Target, an F-BAR domain-containing protein from Teleostei: MDWGTDLWKYVKFVKERTEVEQNYAKQLRNLTKKYSPKRGSKEEQECRFSSHQSFMDILNEVNDYAGQREVIAENMILTICLELSKYLQDLKQERKTVREGNQGG

Starting binder, a nanobody (VHH): EVQLVESGGGLVQPGGSLRLSCAASGYPLVLANVGWYRQAPGKGREFVAAIDYLDKINYADSVKGRFTISRDNSKNTVYLQMNSLRAEDTAVYYCAAAGALRDEYAYWGQGTQVTVSS

Co-folded model of the target and the binder:
Amino acid sequence: MDWGTDLWKYVKFVKERTEVEQNYAKQLRNLTKKYSPKRGSKEEQECRFSSHQSFMDILNEVNDYAGQREVIAENMILTICLELSKYLQDLKQERKTVREGNQGG
Amino acid sequence: EVQLVESGGGLVQPGGSLRLSCAASGYPLVLANVGWYRQAPGKGREFVAAIDYLDKINYADSVKGRFTISRDNSKNTVYLQMNSLRAEDTAVYYCAAAGALRDEYAYWGQGTQVTVSS
């Protein structure tokens, strides 16, 4: 990756993309909660023995998909964190080498 | 290994200014939630200011208008500019950091002393 003048623009984009993924996951989880029967309710007990079980499977699949979005967000942050850590370490070493070369010169 | 090192503290007269620095190694602060806390002798640790990884800034009411938090990404450093200092600002100031998607500060510096006295 070329880290010249575009580095901080790229970082900003990844941070914003990460927030989009997290908000999407949160909204999916809120949606499934809205349509899920309350724990211990009569509707929950009846769902286990009726055709409503297929709807519950759909809600579970949406929650699993929300989890996948959360993983994507964490992986994007981890990836750019490794790249930035390397960049910052290289920058620090470059400054040290210039100082030592000037004194030795 | 993530380390935070505070600097810039010292002795200053009331009304004076100091700039604190929090330099990080092992993690890019541009991807971190960073906060400043302070602790006066015999008191609990108190929130001062924070900048999150999306650049949202919050201040304690007691420092609003006098303190400014900022970040220099290429130096991997967060600053706290403290103006119009008062005796009640005397404390050890700590820098704390958490990764972008974490709710709790995992890393703390050792602190830098700020003393405001006549």
């Amino acid at each position: 990756m070329d880290w010249g003048t575009d580095l901080w623009k790229y970082v900003k984009f990844v941070k914003e993309r990460t927030e989009v993924e997290q908000n999407y996951a949160k909204q999916l989880r809120n949606l499934t909660k809205k349509y899920s029967p309350k724990r211990g309710s009569k509707e929950e007990q009846e769902c286990r023995f009726s055709s409503h079980q297929s709807f519950m499977d759909i809600l579970n699949e949406v929650n699993d998909y929300a989890g996948q979005r959360e993983v994507i967000a964490e992986n994007m942050i981890l990836t750019i964190c490794l790249e930035l850590s390397k960049y910052l370490q290289d920058l620090k070493q470059e400054r040290k080498t210039v100082r030592e070369g000037n004194q030795g010169g | 290994e993530v380390q935070l090192v505070e600097s810039g503290g010292g002795l200053v007269q009331p009304g004076g200014s100091l700039r604190l620095s929090c330099a990080a190694s092992g993690y890019p602060l541009v991807l971190a939630n960073v906060g400043w806390y302070r602790q006066a002798p015999g008191k609990g640790r108190e929130f001062v200011a924070a900048i999150d990884y999306l650049d949202k800034i919050n201040y304690a009411d007691s420092v609003k208008g006098r303190f400014t938090i900022s970040r220099d990404n290429s130096k991997n450093t967060v600053y706290l500019q403290m103006n119009s200092l008062r005796a009640e600002d005397t404390a050890v100031y700590y820098c704390a950091a958490a990764g972008a998607l974490r709710d709790e500060y995992a890393y703390w510096g050792q602190g830098t002393q700020v003393t405001v006295s006549s």

The site lay on two helical stretches of the target, Trp8 to Gln22 and Ala73 to Arg95. Binder CDR1 covered a hydrophobic patch that included target Val11, Ile80, Cys81 and Leu84, CDR2 faced Lys15 and Glu19, and CDR3 lay around Glu74 and Ile77. Numbering is sequential along each chain, not by an antibody scheme. Mutated residues are always the binder's, and their contact partners the target's. All structures and binding effects were computed, and none was measured.

The first step changed Pro28 to Asp and Arg102 to Lys. The proline had rested against Cys81 and Leu84, and the arginine had formed a salt bridge with Glu74. The pair was predicted to weaken binding greatly, and no reliable binding mode emerged. Since lysine keeps the positive charge, a carboxylate beside the hydrophobic patch was the likelier cause.

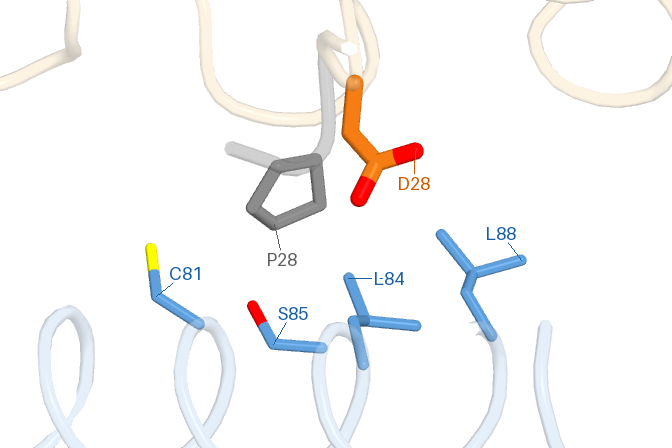
Pro28 to Asp near target Cys81 and Leu84, with the old side chain gray, the new one orange and target residues blue. Here and below, any dashes link polar atoms that lie close in one sampled model; the text counts only contacts that most of the models share.

Step 2 mutated Pro28 to Ile alone, at the same contact with Cys81 and Leu84. The predicted effect was strongly negative, and the binder could not be placed with confidence. Hydrophobicity was apparently not enough; proline's compact ring or its restraint of the loop may have mattered.

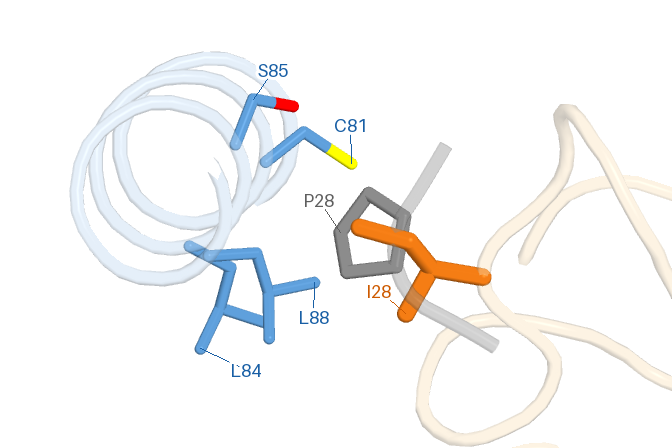
Pro28 to Ile beside target Cys81, Leu84, Ser85 and Leu88.

In step 3, the mutation was Leu31 to Val, where leucine had touched Lys15, Ile80, Cys81 and Leu84. It was predicted to be neutral, so the starting design remained the running best. The shorter valine lost only Leu84, suggesting that this contact was dispensable here.

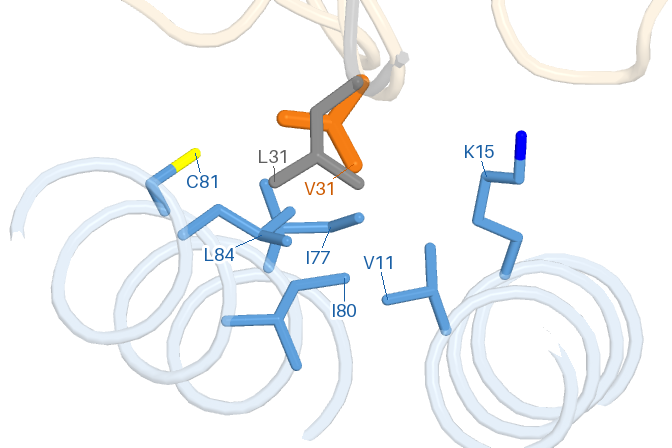
Leu31 to Val among target Lys15, Ile80, Cys81 and Leu84.

Step 4 combined Tyr53 to Pro with Arg102 to Gln. Tyr53 had lain against Lys15, with a backbone hydrogen bond to it and another hydrogen bond to Glu19; Arg102 had paired with Glu74. The combination was predicted to be highly deleterious and left the complex uncertain. Proline may have distorted CDR2, and glutamine cannot form a salt bridge.

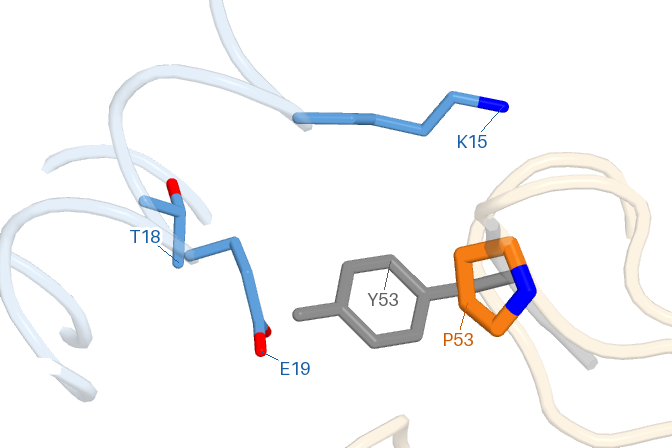
Tyr53 to Pro, overlaid on the earlier pose, near target Lys15 and Glu19.

Step 5 changed Leu31 to Ile on the hydrophobic patch and Tyr53 to Lys beside Lys15 and Glu19. This was predicted to strengthen binding, and both mutations entered the running best. Ile31 touched Lys15, Ile80 and Cys81, while Lys53 kept only the backbone hydrogen bond. Binder Asp55 gained a salt bridge with Lys15 as Arg102 lost its own with Glu74. Better charge pairing around CDR2 may have contributed, but neither mutation could be credited alone.

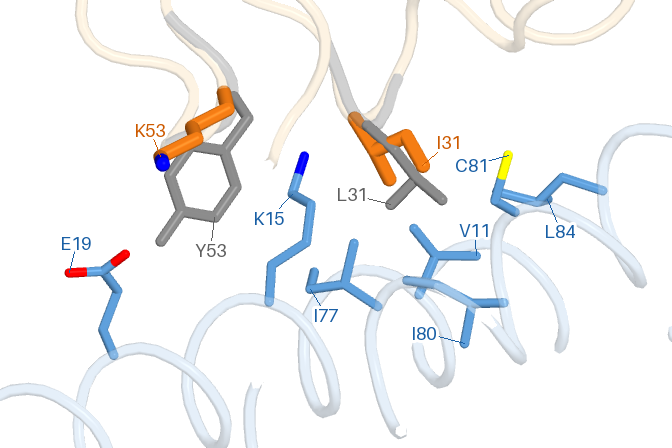
Leu31 to Ile and Tyr53 to Lys, with target Lys15, Glu19, Ile80 and Cys81.

In CDR3, step 6 mutated Ala100 to Tyr, where alanine had reached only Ile77. The mutation was predicted to be beneficial and was carried forward. Tyrosine lay against Lys15, Thr18 and Ile77 and hydrogen-bonded to Glu19 and the Lys15 backbone. Spanning both helices with a polar-tipped ring probably outweighed the contacts lost by binder Ile31 with Ile80 and by binder Leu101 with Ile77.

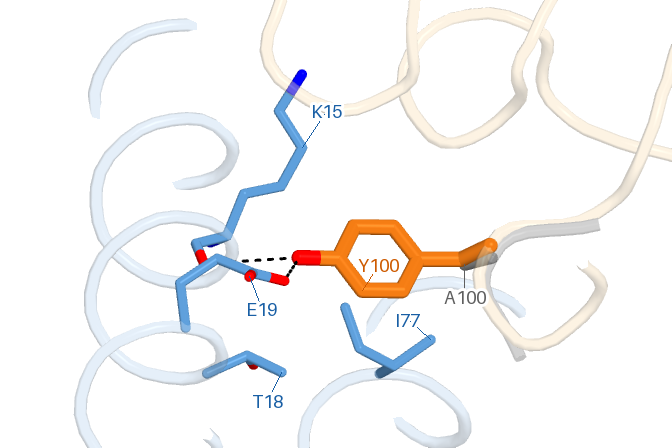
Ala100 to Tyr amid target Lys15, Thr18, Glu19 and Ile77.

Step 7 paired Ile31 to Val with Asp55 to Tyr. Ile31 had touched Lys15 and Cys81, and Asp55 had held the salt bridge with Lys15. Binding was predicted to weaken sharply, with no dependable model of the complex. Because valine had been tolerated earlier, suspicion fell on the lost charge or added bulk at position 55.

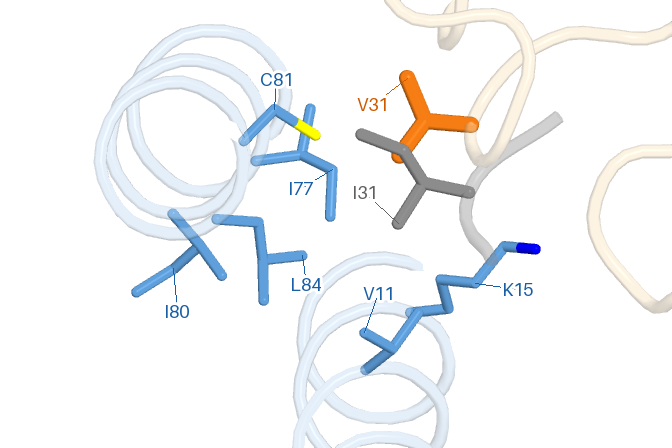
Ile31 to Val near target Lys15, Ile80 and Cys81.

Pro28 to Gly and Asp55 to Asn followed in step 8, altering the ring against Cys81 and Leu84 and the acidic partner of Lys15. Together they were predicted to be very harmful, and the binder's placement was unresolved. A looser CDR1, the missing charge or both could have been responsible.

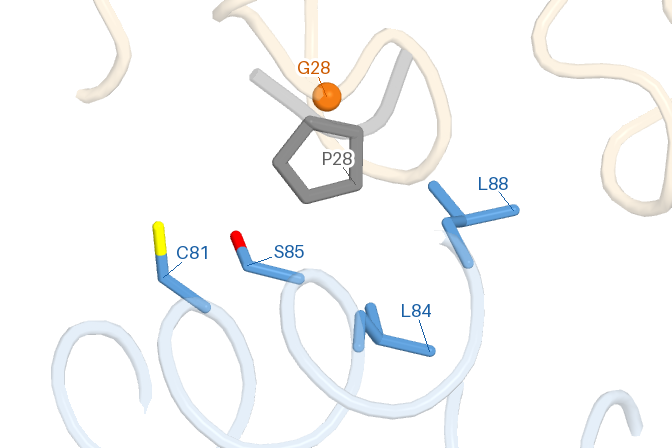
Pro28 to Gly, overlaid on the earlier pose, beside target Cys81 and Leu84.

Step 9 changed Ile31 to Met at the contact with Lys15 and Cys81. It was predicted to be harmless but no improvement, and was not kept. Methionine additionally reached Ile77, Ile80 and Leu84, and binder Leu101 picked up Ile77 and Leu78. However, Asp55 lost its salt bridge, and Tyr100 lost Thr18 and its bond to the Lys15 backbone, so gains and losses may have cancelled.

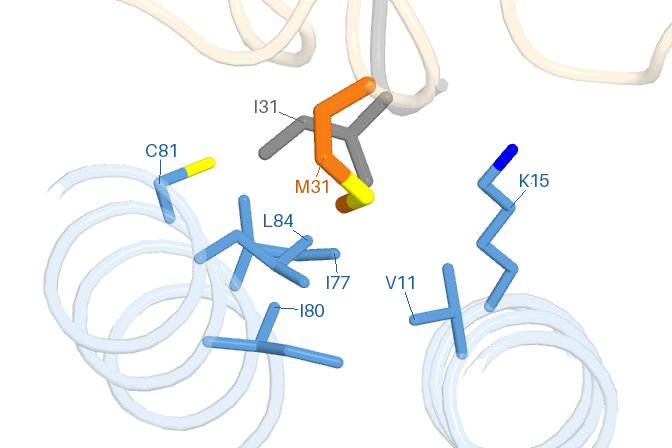
Ile31 to Met among target Lys15, Ile77, Ile80, Cys81 and Leu84.

Step 10 introduced Ile31 to Phe, again beside Lys15 and Cys81, and Leu54 to Asn, where leucine had leaned on Glu19. The predicted effect was large and negative. Phenylalanine added Val11, Ile77, Ile80 and Leu84, but Asn54 only grazed Glu19, and both the Asp55 salt bridge and the Tyr100 bond to Glu19 disappeared. Broader hydrophobic packing seemingly could not replace these interactions.

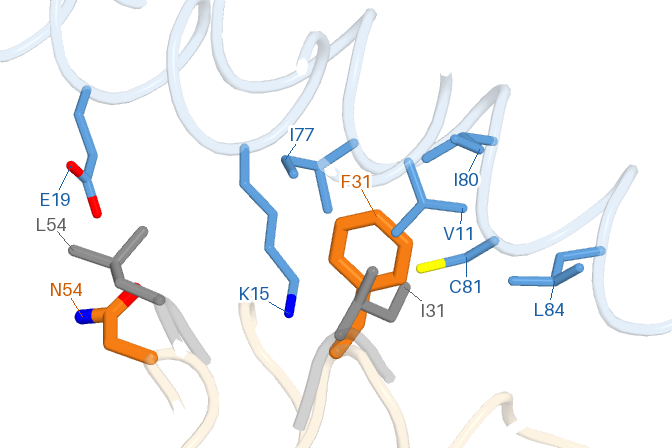
Ile31 to Phe and Leu54 to Asn, with target Val11, Lys15, Glu19 and Cys81.

In step 11, Tyr27 to Asp accompanied Pro28 to Leu. Both old residues had touched Cys81, and the proline also Leu84. The mutations were predicted to be severely deleterious, yielding no trustworthy interface. CDR1 plausibly suffered from losing aromatic cover, rigidity or both.

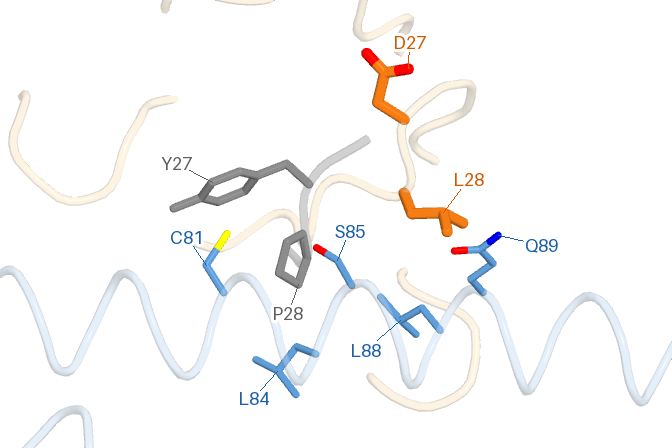
Tyr27 to Asp and Pro28 to Leu, overlaid on the earlier pose, near target Cys81, Leu84 and Leu88.

Step 12 mutated Ile31 to Ser, replacing the side chain against Lys15 and Cys81. This alone was predicted to weaken binding greatly, and no convincing complex was obtained. Serine was probably too small and polar for a position that had accepted several aliphatic residues.

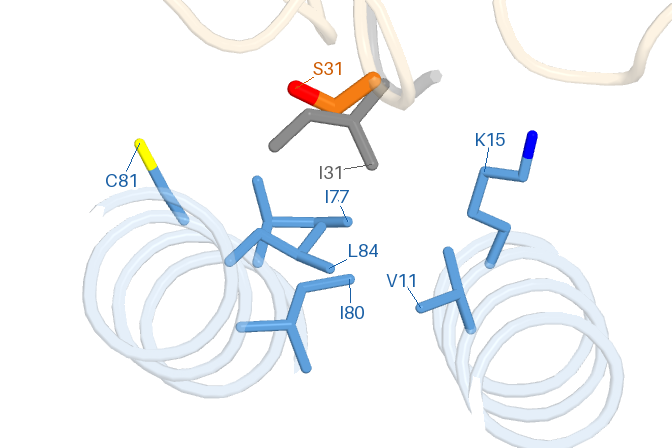
Ile31 to Ser, overlaid on the earlier pose, near target Lys15, Ile80 and Cys81.

Step 13 changed Tyr100 to Ala and Asp103 to Thr. The tyrosine had spanned Lys15, Thr18, Glu19 and Ile77, whereas Asp103 had made no lasting contact. The result was predicted to be very harmful. Ala100 touched only Ile77, which binder Leu101 also regained, and Thr103 found no steady partner. Read with step 6, this pointed to the loss of tyrosine.

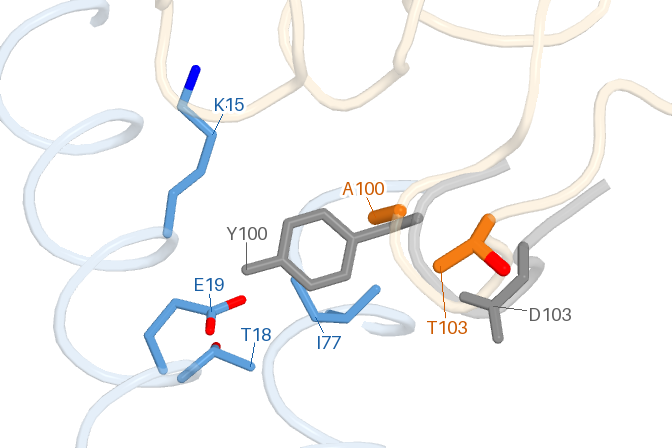
Tyr100 to Ala and Asp103 to Thr, with target Lys15, Thr18, Glu19 and Ile77.

Val30 to Ile and Tyr100 to Thr made up step 14. Val30 had touched Trp8 and Val11 and formed a backbone hydrogen bond to Lys15, while Tyr100 had bridged the helices. The predicted effect was strongly negative, with the binding mode left in doubt. Threonine presumably lacked tyrosine's reach, although crowding by isoleucine was also possible.

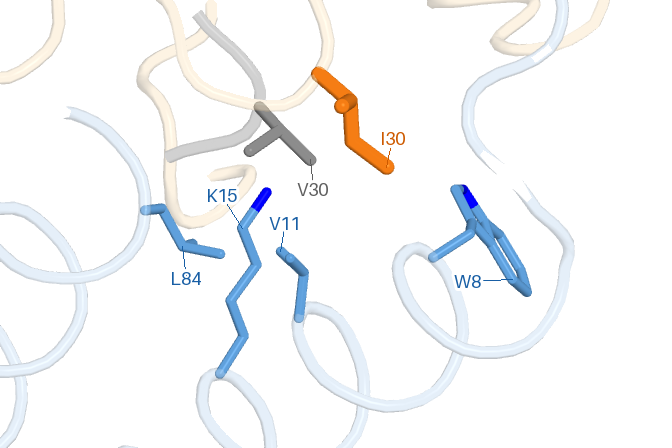
Val30 to Ile beside target Trp8, Val11, Lys15 and Leu84.

Step 15 brought Gly99 to Arg and Leu101 to Phe. Gly99 had no stable partner, and Leu101 by then touched only Glu74. The pair was predicted to be helpful and joined the running best. Phe101 contacted Thr18, Gln22, Ala73, Glu74 and Ile77; binder Ile31 regained Ile80, while Val30 lost Trp8. The ring probably filled space between the helices. Arg99 made no persistent contact, but an indirect contribution could not be excluded.

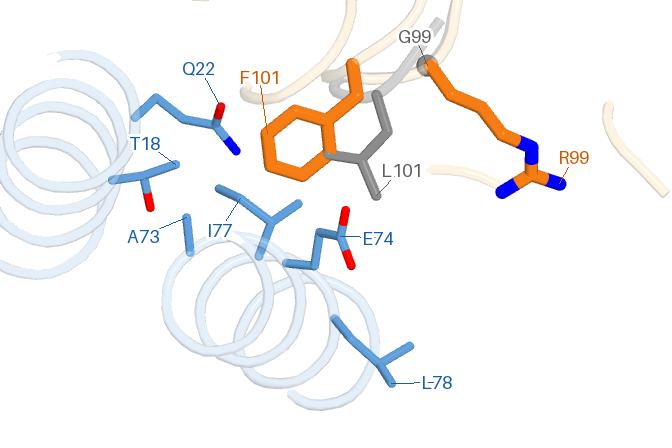
Gly99 to Arg and Leu101 to Phe, with target Thr18, Gln22, Ala73, Glu74 and Ile77.

Step 16 mutated Asp55 to Phe and Tyr100 to Phe. Both old residues had made polar contacts with Lys15, and the tyrosine also with Glu19. Binding was predicted to weaken markedly, and the interface could not be modelled reliably. Removal of the carboxylate and the hydroxyl likely dismantled this network, though their shares were not separable.

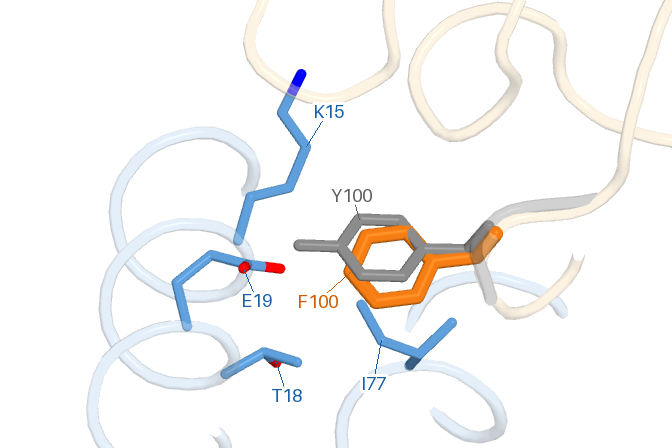
Tyr100 to Phe, overlaid on the earlier pose, near target Lys15 and Glu19.

In step 17, Val30 to Ile was combined with Phe101 to Pro. Val30 had engaged Val11 and Lys15, and Phe101 the surface between Thr18 and Ile77. This was predicted to be highly deleterious and gave no well-defined complex. Proline removed the aromatic ring and may have bent CDR3, but Ile30 was never tested alone.

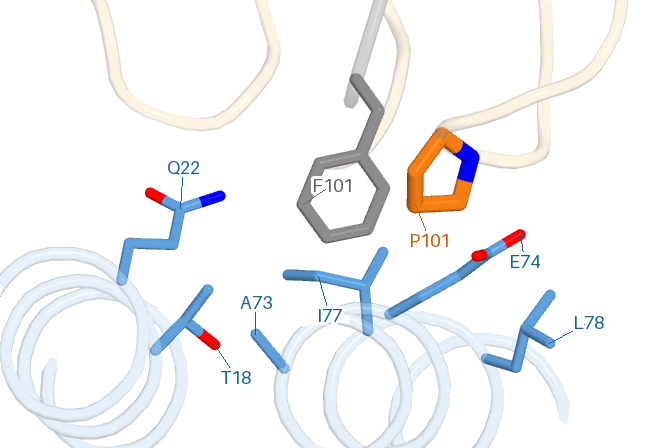
Phe101 to Pro among target Thr18, Gln22, Glu74 and Ile77.

The best design overall was that of step 15: EVQLVESGGGLVQPGGSLRLSCAASGYPLVIANVGWYRQAPGKGREFVAAIDKLDKINYADSVKGRFTISRDNSKNTVYLQMNSLRAEDTAVYYCAAARYFRDEYAYWGQGTQVTVSS

It carried Leu31 to Ile, Tyr53 to Lys, Gly99 to Arg, Ala100 to Tyr and Leu101 to Phe. Together these were predicted to strengthen binding greatly over the start, with a confidently modelled interface. Its framework also took part, with Asn73 against target Trp8, Asn76 against Leu88 and a backbone hydrogen bond between Ser74 and Arg95.

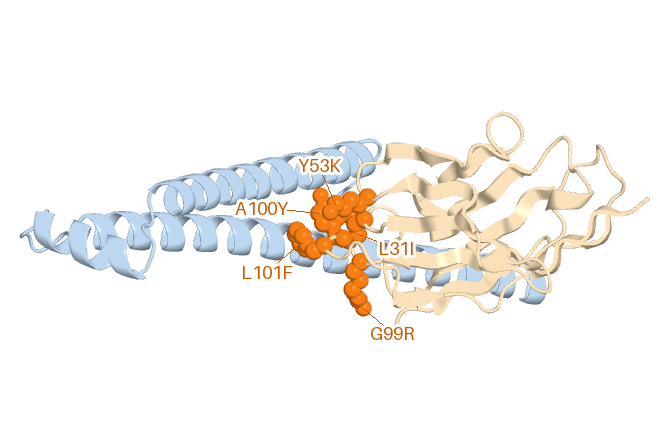
The whole final complex, with the target pale blue, the binder pale orange and side chains that differ from the start as orange spheres.

Against this target, the predictions favored hydrophobic cover around Cys81 and Leu84 combined with polar partners for Lys15 and Glu19. In binder CDR1, that meant proline at 28 and a medium-sized nonpolar residue such as isoleucine at 31, alongside Tyr27 and Val30, whose individual importance was untested. In CDR2, they favored an acidic residue at 55 facing target Lys15, with Lys53 and Leu54 nearby, although this evidence came only from paired mutations. In CDR3, they favored aromatic rings spanning the helices: tyrosine at 100, which could both pack and hydrogen-bond, and probably phenylalanine at 101. They disfavored replacing Pro28, placing a small polar residue at 31 and shrinking Tyr100, as well as variants that put proline at 53 or 101 or gave up the polar contacts with both Lys15 and Glu19 for more hydrophobic bulk.